Client: The target is an ABM domain-containing protein from Lactobacillales, and the binder is an antibody Fv. How does the starting design sit? Numbering runs sequentially along each chain.
Target sequence: MIIINVLLKVKEEKREEFLVFVEDLVNKSRQDEGALFYDCLESLDTRNQFMIIENWRDQAAIDKHNATDHLKKFLAEIDPYLSADKELKKVEYQG
Starting design: VH: QVQLKQSDAELVKPGASVKISCKASGYTFTDYLIHWVKQKPEQGLDWIGYIDPDDGTVKYNEKFKDKVTLTADKSSSTASMHLNSLTSEDSAVYFCKRLHYGGSYWGQGTTLTVSS VL: DILMTQSHKFMSTSVGDRVSITCKASQDIVYFLAWYQQKPGRSPKVLIYSGSNRHTGVPDRFTGSGSGTDFTLTISNVQSEDLTDYFCQQDLLQQKTFGVGTKLELK

In silico complex, binder last:
Amino acid sequence: MIIINVLLKVKEEKREEFLVFVEDLVNKSRQDEGALFYDCLESLDTRNQFMIIENWRDQAAIDKHNATDHLKKFLAEIDPYLSADKELKKVEYQG
Amino acid sequence: QVQLKQSDAELVKPGASVKISCKASGYTFTDYLIHWVKQKPEQGLDWIGYIDPDDGTVKYNEKFKDKVTLTADKSSSTASMHLNSLTSEDSAVYFCKRLHYGGSYWGQGTTLTVSS
Amino acid sequence: DILMTQSHKFMSTSVGDRVSITCKASQDIVYFLAWYQQKPGRSPKVLIYSGSNRHTGVPDRFTGSGSGTDFTLTISNVQSEDLTDYFCQQDLLQQKTFGVGTKLELK
């Protein structure tokens, strides 16, 4: 199993557009083959700080996800929403 | 089909200014950043900056911020890069590119030659 | 800033060989690495995106591998048209940075 966490810090003036934008990604990504978990959560203590939490069966599932139109669109369009660069962690374990 | 068509090659004198254009077609111009990249013949690629065509927000590589001004015109779907105070070090091929993963959306390049 | 290092500016090979071109990032970029091919006088063409995903129409002799800081482009069964320039780019940060390139030459 492979875990990916994506930290996103969003500009206040872009928040409402971002919520619509990321909901589309989440809804489509949950249907991707090998997606075991996919959600976007907001920090309780820090407004506009979000984390996308992704659990994938294996690397092949991630490779297919990375080729989808919804992920390509997200990565191409996300930067204008952000107040800081996105941060990612990827962890593989025998889970 | 997504296309980025750049303006023609330029031959200019030192101290002049030039504008290089990049006309987009085949997609919604305001949905994607336009990045600009400099390439000298025997050297690597240097990222110049980007513009968000929707609101005009720009980000520059620090080494180009006093050299370059990026603009975008929604009505013509055209991004432009203005270079000022040209020297021979500005002679290069300049590319525009749309931010994209999994595709190749580069302009054809614009050759700028700065010669006395 | 994320520095992208390609340790070899030139590599010699023969048609039909297997060659590997390396790229190292100065900090963890997960899989946000693209490989480009560029022929003289042409704009760059993406071969590999997201570390290992082949762009549509790219021959399967081109393979991207690695994650974190160390990435490899492998060309199996090198063809004469493959004897050109290859460079990597990180796609993690808004400020893009590029490797200086590796020129693949005939041995």
């Amino acid at each position: 199993m492979i875990i990916i966490n994506v930290l996103l810090k969003v500009k206040e003036e872009k928040r409402e557009e971002f919520l619509v934008f990321v909901e589309d990604l989440v809804n489509k990504s949950r249907q991707d083959e090998g997606a075991l978990f996919y959600d976007c959560l907001e920090s309780l203590d820090t407004r506009n700080q979000f984390m996308i939490i992704e659990n994938w069966r294996d690397q092949a599932a991630i490779d297919k996800h990375n080729a989808t139109d919804h992920l390509k669109k997200f990565l191409a369009e996300i930067d204008p929403y952000l107040s800081a660069d996105k941060e990612l962690k990827k962890v593989e374990y025998q889970g | 089909q997504v296309q980025l068509k750049q303006s023609d090659a330029e031959l200019v004198k030192p101290g002049a200014s030039v504008k290089i254009s990049c006309k987009a077609s085949g997609y919604t111009f305001t949905d994607y950043l336009i990045h600009w990249v400099k390439q000298k013949p025997e050297q690597g690629l240097d990222w110049i900056g980007y513009i968000d065509p929707d609101d005009g927000t720009v980000k520059y590589n620090e080494k180009f911020k006093d050299k370059v001004t990026l603009t975008a015109d929604k009505s013509s779907s055209t991004a432009s890069m203005h270079l000022n105070s040209l020297t021979s070090e500005d002679s290069a091929v300049y590319f525009c590119k749309r931010l994209h993963y999994g595709g190749s959306y580069w302009g054809q390049g614009t050759t700028l030659t700065v010669s006395s | 800033d994320i520095l992208m290092t390609q340790s070899h500016k030139f590599m010699s090979t023969s048609v039909g060989d297997r060659v590997s071109i390396t790229c190292k990032a100065s900090q963890d970029i997960v899989y946000f690495l693209a490989w480009y091919q560029q022929k003289p006088g042409r704009s760059p063409k993406v071969l590999i995106y997201s570390g290992s995903n082949r762009h549509t129409g790219v021959p399967d002799r081109f393979t991207g591998s690695g994650s974190g800081t160390d990435f490899t482009l492998t060309i199996s069964n090198v063809q004469s048209e493959d004897l050109t320039d290859y460079f990597c780019q990180q796609d993690l940060l808004q400020q893009k940075t590029f490797g200086v390139g590796t020129k693949l030459e005939l041995k």

Consultant: Everything here, structures and outcomes alike, is computed by a structure prediction model; no experiment has checked it. In the model, the heavy chain lies over the target's helices: Asp55 in CDR-H2 forms a salt bridge with target Lys14, while Tyr32 in CDR-H1 meets target Ala76 and Glu77. The light chain covers the neighboring strand and loops, with Phe32 in CDR-L1 against target Leu75, Lys86 and Leu88.

Client: The first round has four mutations: threonine in place of heavy Tyr32, phenylalanine in place of light Val30 and of light Tyr31, and threonine in place of light Leu93. Tyr32 also hydrogen-bonds target Glu77; Val30 touches target Lys90, Tyr31 Asn66 and Leu93 Asp85. Is this variant a predicted upgrade or a downgrade?

Consultant: An upgrade, and a large one by prediction, so it becomes the incumbent. Thr32 keeps only Glu77, without the hydrogen bond. Phe30 now covers target Leu88, Lys89 and Lys90, while Phe31 and Thr93 keep their old neighbors. The broader aromatic surface at 30 may help, but the four mutations can't be separated.

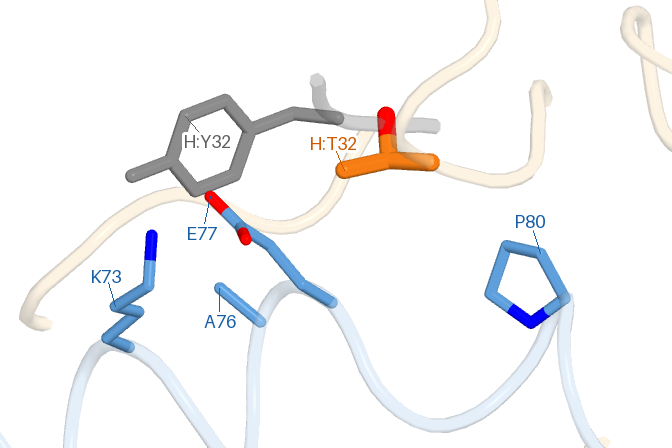
Threonine in place of heavy Tyr32 near target Lys73, Ala76, Glu77 and Pro80, with the old side chain gray, the new one orange and the target's residues blue. Each close-up shows one of several predicted models, with close polar atoms joined by dashes; the text goes by what most predictions agree on, which may be fewer bonds.

Client: Next, lysine in place of heavy Asp31 in CDR-H1, and proline in place of heavy Tyr101 in CDR-H3. Asp31 sits near target Glu77, which has the same charge; Tyr101 lies on target Lys72, Lys73 and Ala76. Relative to the incumbent, is the variant predicted to be tighter or looser?

Consultant: Tighter, by a plain margin in the prediction, and it is carried forward. Lys31 now rests on Glu77, though close to like-charged Lys73, and Pro101 keeps only Lys72. Swapping a repelling charge for an attracting one beside Glu77 is a plausible reason, but proline's share is unknown.

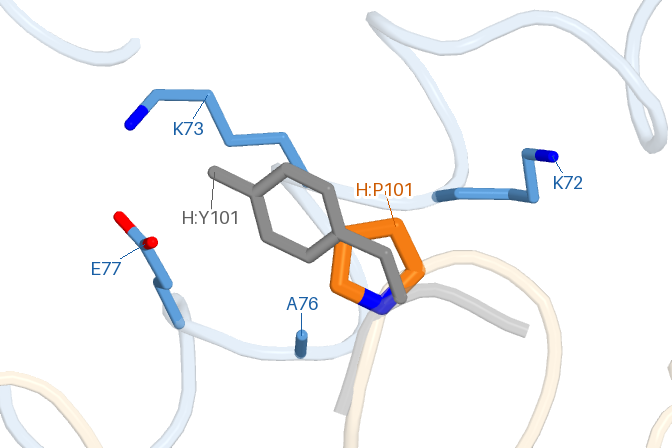
Proline in place of heavy Tyr101 near target Lys72, Lys73, Ala76 and Glu77.

Client: Now a single mutation, arginine in place of light Gln94 in CDR-L3. Gln94 touches target Asp79 and Asp85, and its backbone hydrogen-bonds Asp85. Would that be a step backward for predicted binding?

Consultant: No, the prediction is more like standing still, and the incumbent stays. Arg94 keeps those contacts, adds a salt bridge with Asp85, touches Ala84, and its side chain hydrogen-bonds the backbone of Leu82. The contacts don't explain why so much new bonding brings no predicted gain.

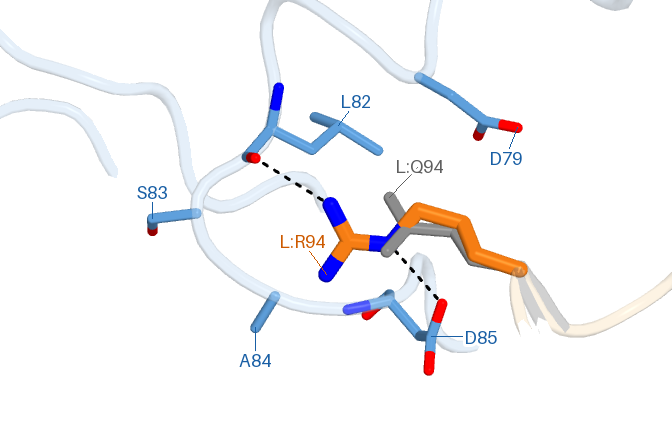
Arginine in place of light Gln94 near target Asp79, Leu82, Ser83, Ala84 and Asp85.

Client: Then leucine in place of light Asn53 in CDR-L2, whose side chain hydrogen-bonds the backbone of target Asp63 and Asn66. Does it raise, lower or preserve predicted binding?

Consultant: It raises it, plainly, and leucine is carried forward. Leu53 gives up both hydrogen bonds and settles on target Ala67. Nearby, light Phe31 reaches Leu75 and light Tyr49 hydrogen-bonds Lys72, while light Ser50 leaves Asn66. A greasy side chain probably suits Ala67 better than a polar one.

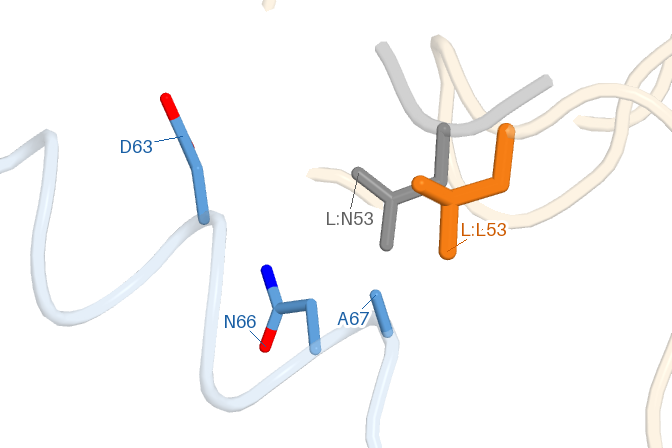
Leucine in place of light Asn53 near target Asp63, Asn66 and Ala67.

Client: This round pairs serine in place of heavy Asp52 in CDR-H2 with glycine in place of heavy Leu99 in CDR-H3. Asp52 forms salt bridges with target Lys11 and Lys14 and touches Pro80; Leu99 lies on Ala76. A predicted upgrade or a downgrade?

Consultant: A downgrade, and a severe one by prediction; the incumbent stays. The binder shifts on the target. Ser52 hydrogen-bonds the backbone of Ser83 instead, and Gly99 only grazes Asp79. Contacts from heavy Thr32 to Glu77, heavy Asp54 to Lys14 and light Tyr49 to Lys72 also go. Losing a negative charge opposite two lysines likely hurts, though glycine may share the blame.

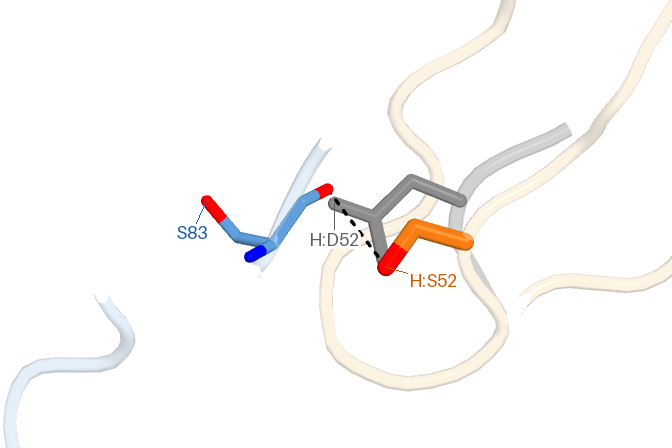
Serine in place of heavy Asp52 near target Ser83, with the old binder laid onto the new pose.

Client: Take heavy Leu99 alone, then, with lysine in its place; the leucine lies on target Ala76. Is this predicted to be tighter or looser than the incumbent?

Consultant: Neither; predicted affinity matches the incumbent, which stays. Lys99 still covers Ala76, forms a salt bridge with Asp79, and its side chain hydrogen-bonds the backbone of Leu75. The contacts don't show why these additions fail to count.

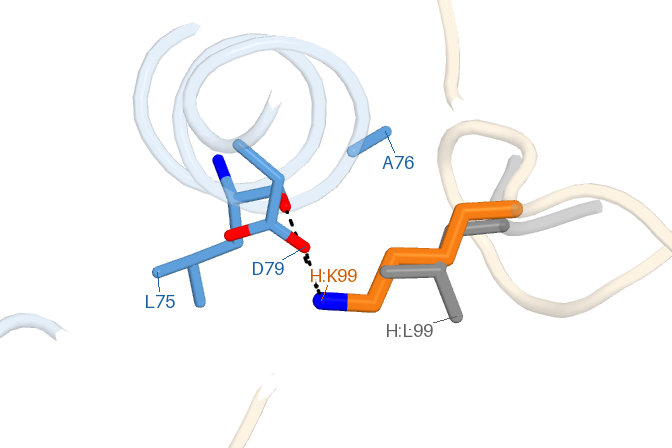
Lysine in place of heavy Leu99 near target Leu75, Ala76 and Asp79.

Client: What about serine in place of heavy Asp55, with phenylalanine in place of heavy Leu99? Asp55 forms salt bridges with target Lys11 and Lys14 but sits near like-charged Glu13; Leu99 touches Ala76. Is that a step backward in the prediction?

Consultant: No, it holds level, and the incumbent stays. Ser55 has no steady contact, and heavy Asp52 and Asp54 lose their hold on Lys14. In exchange, Phe99 covers Leu75 and Ala76, heavy His100 reaches Lys72 and Ala76, and heavy Pro101 gains Leu75. Added packing may be offsetting lost charge pairing.

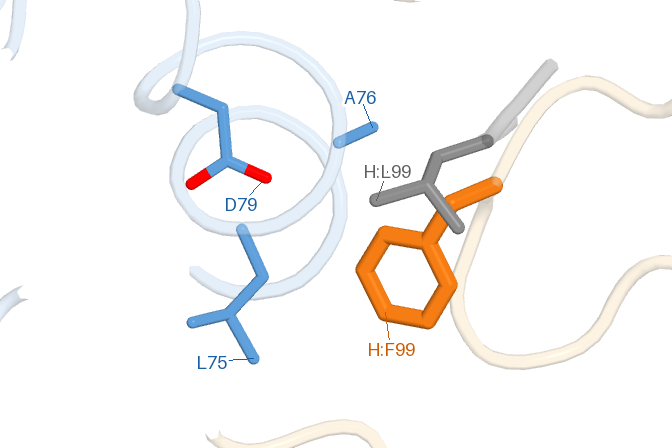
Phenylalanine in place of heavy Leu99 near target Leu75, Ala76 and Asp79.

Client: On the light chain, glutamine in place of Phe30 and asparagine in place of Gln94. Phe30 lies on target Leu88 and Lys90; Gln94 touches Asp79 and Asp85, with its backbone bonded to Asp85. Is predicted binding raised, lowered or preserved?

Consultant: Lowered, by a large margin in the prediction, so the incumbent stays. Gln30 keeps Leu88, adding a side-chain hydrogen bond to its backbone, but loses Lys90. Asn94 hydrogen-bonds Asp85 yet no longer meets Asp79, and light Phe31 comes off Leu75. Trading an aromatic ring for a polar chain at 30 may be costly, but the pair isn't separated.

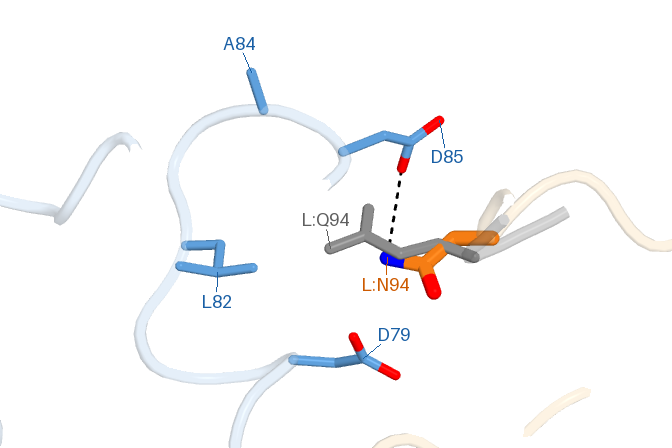
Asparagine in place of light Gln94 near target Asp79, Leu82, Ala84 and Asp85.

Client: Now tyrosine in place of heavy His100 and tryptophan in place of light Asp91 in CDR-L3. Each old residue makes only marginal contact, His100 with target Ala76 and Asp91 with Lys86. A predicted upgrade or a downgrade?

Consultant: Neither; a sideways move by prediction, and the incumbent stays. Tyr100 still only brushes Ala76. Trp91 covers Leu75, but light Tyr49 loses Lys72 and light Gln94 loses Asp79. The new packing is perhaps paid for by those losses.

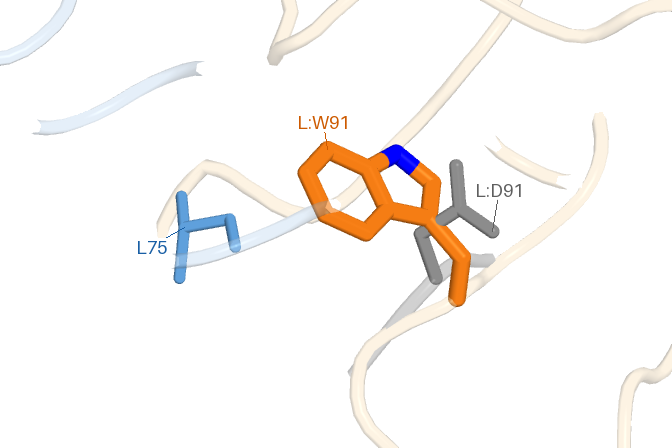
Tryptophan in place of light Asp91 near target Leu75.

Client: Back to heavy Asp55, this time with tryptophan in its place, plus serine in place of heavy Pro101. Asp55 pairs with target Lys11 and Lys14; Pro101 lies on Lys72 and Ala76. Is that predicted to be tighter or looser than the incumbent?

Consultant: Much looser, by prediction, and the incumbent stays. Trp55 lies on Glu13 and Lys14 without a salt bridge, and Ser101 keeps only Lys72. Heavy Thr32 also loses Glu77, and heavy Asp52 loses Pro80. Since the serine variant at 55 held level without those salt bridges, tryptophan's bulk or the change at 101 is the likelier trouble.

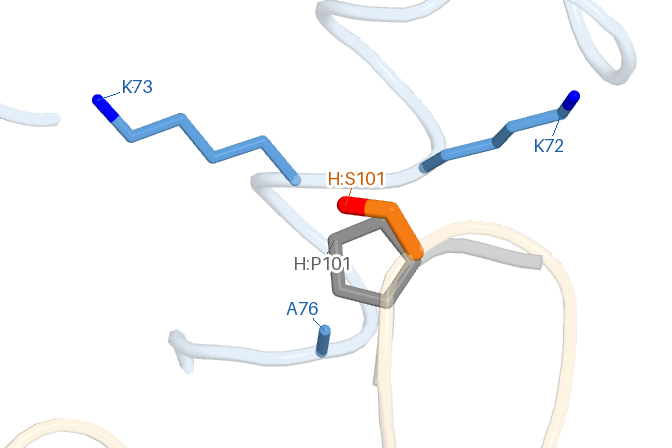
Serine in place of heavy Pro101 near target Lys72, Lys73 and Ala76.

Client: Four at once: tryptophan in place of heavy Asp52, arginine in place of heavy Pro101, tyrosine in place of light Phe31 and threonine in place of light Asp91. Asp52 pairs with target Lys11 and Lys14, Pro101 touches Lys72 and Ala76, Phe31 touches Asn66 and Leu75, and Asp91 grazes Lys86. Is this a step backward?

Consultant: Yes, predicted binding worsens greatly, and the incumbent stays. The model can't place any of the four new residues reliably, so there are no contacts to explain the drop. Arginine near Lys72 and tryptophan replacing a lysine-pairing acid are both suspects.

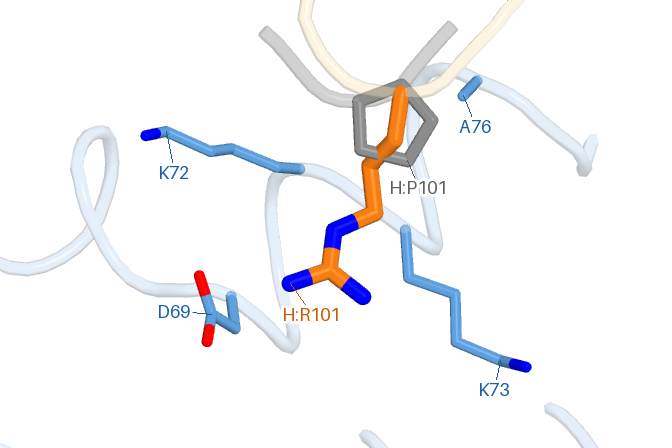
Arginine in place of heavy Pro101 near target Asp69, Lys72, Lys73 and Ala76.

Client: Light Phe31 alone, then: valine in its place. The phenylalanine touches target Asn66 and Leu75. Does this raise, lower or preserve predicted binding?

Consultant: It lowers it, plainly, and the incumbent stays. Val31 just grazes Asn66 and misses Leu75. With only one mutation, the predicted loss belongs to this position, and the likely reason is that valine is too small to fill the ring's place.

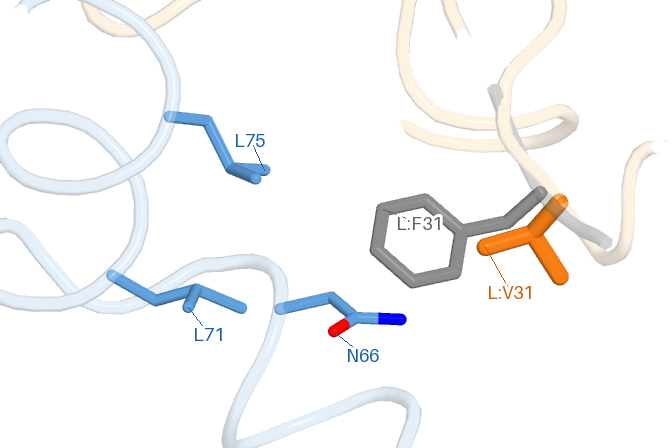
Valine in place of light Phe31 near target Asn66, Leu71 and Leu75.

Client: Next, glutamine in place of heavy Asp52 and arginine in place of light Phe32. Asp52 pairs with target Lys11 and Lys14 and touches Pro80; Phe32 covers Leu75, Lys86 and Leu88. A predicted upgrade or a downgrade?

Consultant: A downgrade, again a large one by prediction, and the incumbent stays. Gln52 keeps Pro80 but neither salt bridge. Arg32 keeps Leu75 and ends up near like-charged Lys86. Heavy Asp54 also loses Lys14, and heavy Leu99 loses Ala76. Both mutations work against the target's lysines, which probably matters, though their shares are unknown.

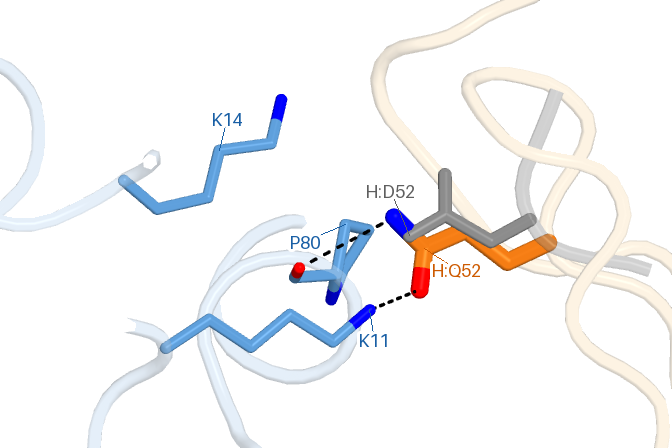
Glutamine in place of heavy Asp52 near target Lys11, Lys14 and Pro80.

Client: Suppose two earlier mutations are combined: lysine in place of heavy Leu99, which lies on target Ala76, and arginine in place of light Gln94, which touches Asp79 and Asp85. Is the pair predicted to be tighter or looser than the incumbent?

Consultant: Tighter, plainly so in the prediction, and the pair is carried forward. Lys99 keeps Ala76 and again pairs with Asp79, though now close to like-charged Lys86. Arg94 again pairs with Asp85 and bonds the backbone of Leu82. Heavy Thr57 gains a hydrogen bond to Lys11, while heavy Thr32 leaves Glu77. Each mutation alone was level, so the gain appears only in combination, perhaps because two positive charges now answer the acidic patch.

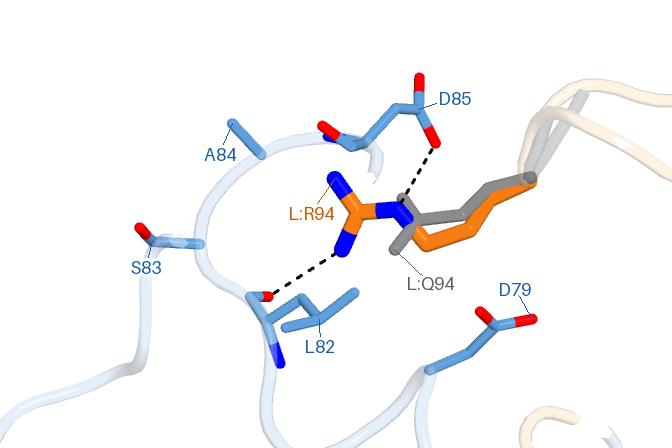
Arginine in place of light Gln94 near target Asp79, Leu82, Ser83, Ala84 and Asp85.

Client: And arginine in place of light Asp91, with aspartate in place of light Arg94? Asp91 grazes target Lys86; Arg94 pairs with Asp85 and touches Asp79 and Ala84. A step backward?

Consultant: Yes, predicted binding falls sharply, and the incumbent stays. Neither new residue can be placed reliably. Both changes would set like charges facing each other, arginine toward Lys86 and aspartate toward Asp79 and Asp85, which is a likely reason.

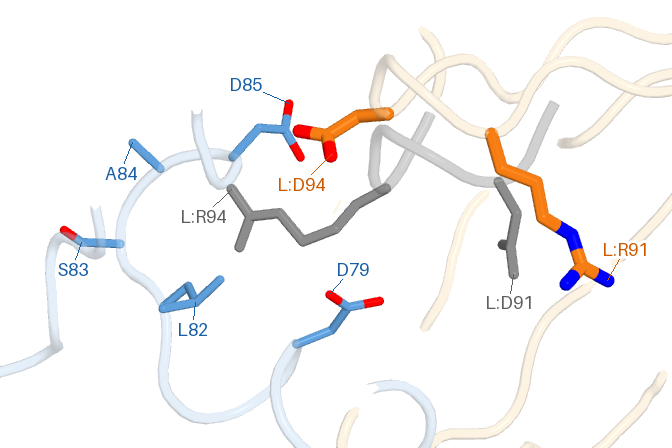
Aspartate in place of light Arg94 and arginine in place of light Asp91 near target Asp79, Leu82, Ser83, Ala84 and Asp85, with the variant laid onto the earlier design's pose.

Client: So which design stands at the end?

Consultant: The one pairing heavy Lys99 with light Arg94, predicted to be far better than the start.
Final design: VH: QVQLKQSDAELVKPGASVKISCKASGYTFTKTLIHWVKQKPEQGLDWIGYIDPDDGTVKYNEKFKDKVTLTADKSSSTASMHLNSLTSEDSAVYFCKRKHPGGSYWGQGTTLTVSS VL: DILMTQSHKFMSTSVGDRVSITCKASQDIFFFLAWYQQKPGRSPKVLIYSGSLRHTGVPDRFTGSGSGTDFTLTISNVQSEDLTDYFCQQDLTRQKTFGVGTKLELK

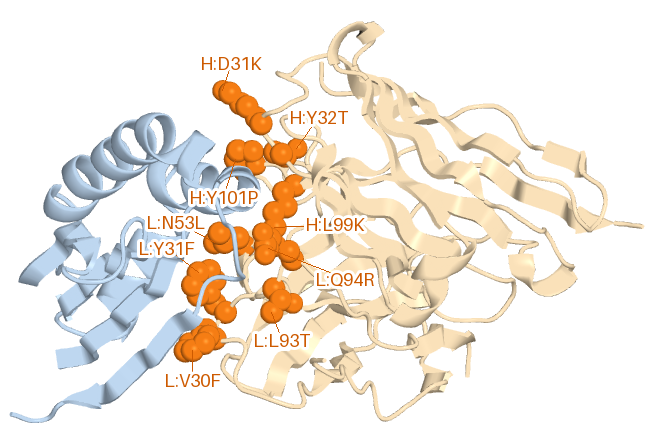
The whole final complex, with the target pale blue, the binder pale orange and the side chains that differ from the start as orange spheres.

Client: What does this target want from a binder?

Consultant: The predictions favor matching its charges and filling its greasy spots. Target Lys11 and Lys14 call for acids in CDR-H2. Every replacement of heavy Asp52 comes with a large predicted loss, though always alongside other mutations. Asp54 also pairs with Lys14 but is never varied. Asp55 is more forgiving: serine holds level alongside Phe99, while tryptophan appears in a much weaker pair.

Around target Asp79 and Asp85, positive side chains at heavy 99 and light 94 are favored together, though neither helps alone. An acid at light 94 is best avoided, as is arginine at light 91, though those two were tested only as a pair.

On the light chain, Phe31 has the clearest support, since valine alone weakens predicted binding. Phe30 and Phe32 also look worth keeping against Leu88 and its surroundings, with less certainty because their replacements came in pairs. Leu53 beats asparagine on its own, so a greasy side chain suits target Ala67. Heavy Pro101 is a cautious choice beside Lys72: serine and arginine there appear only in variants that fall sharply, never alone.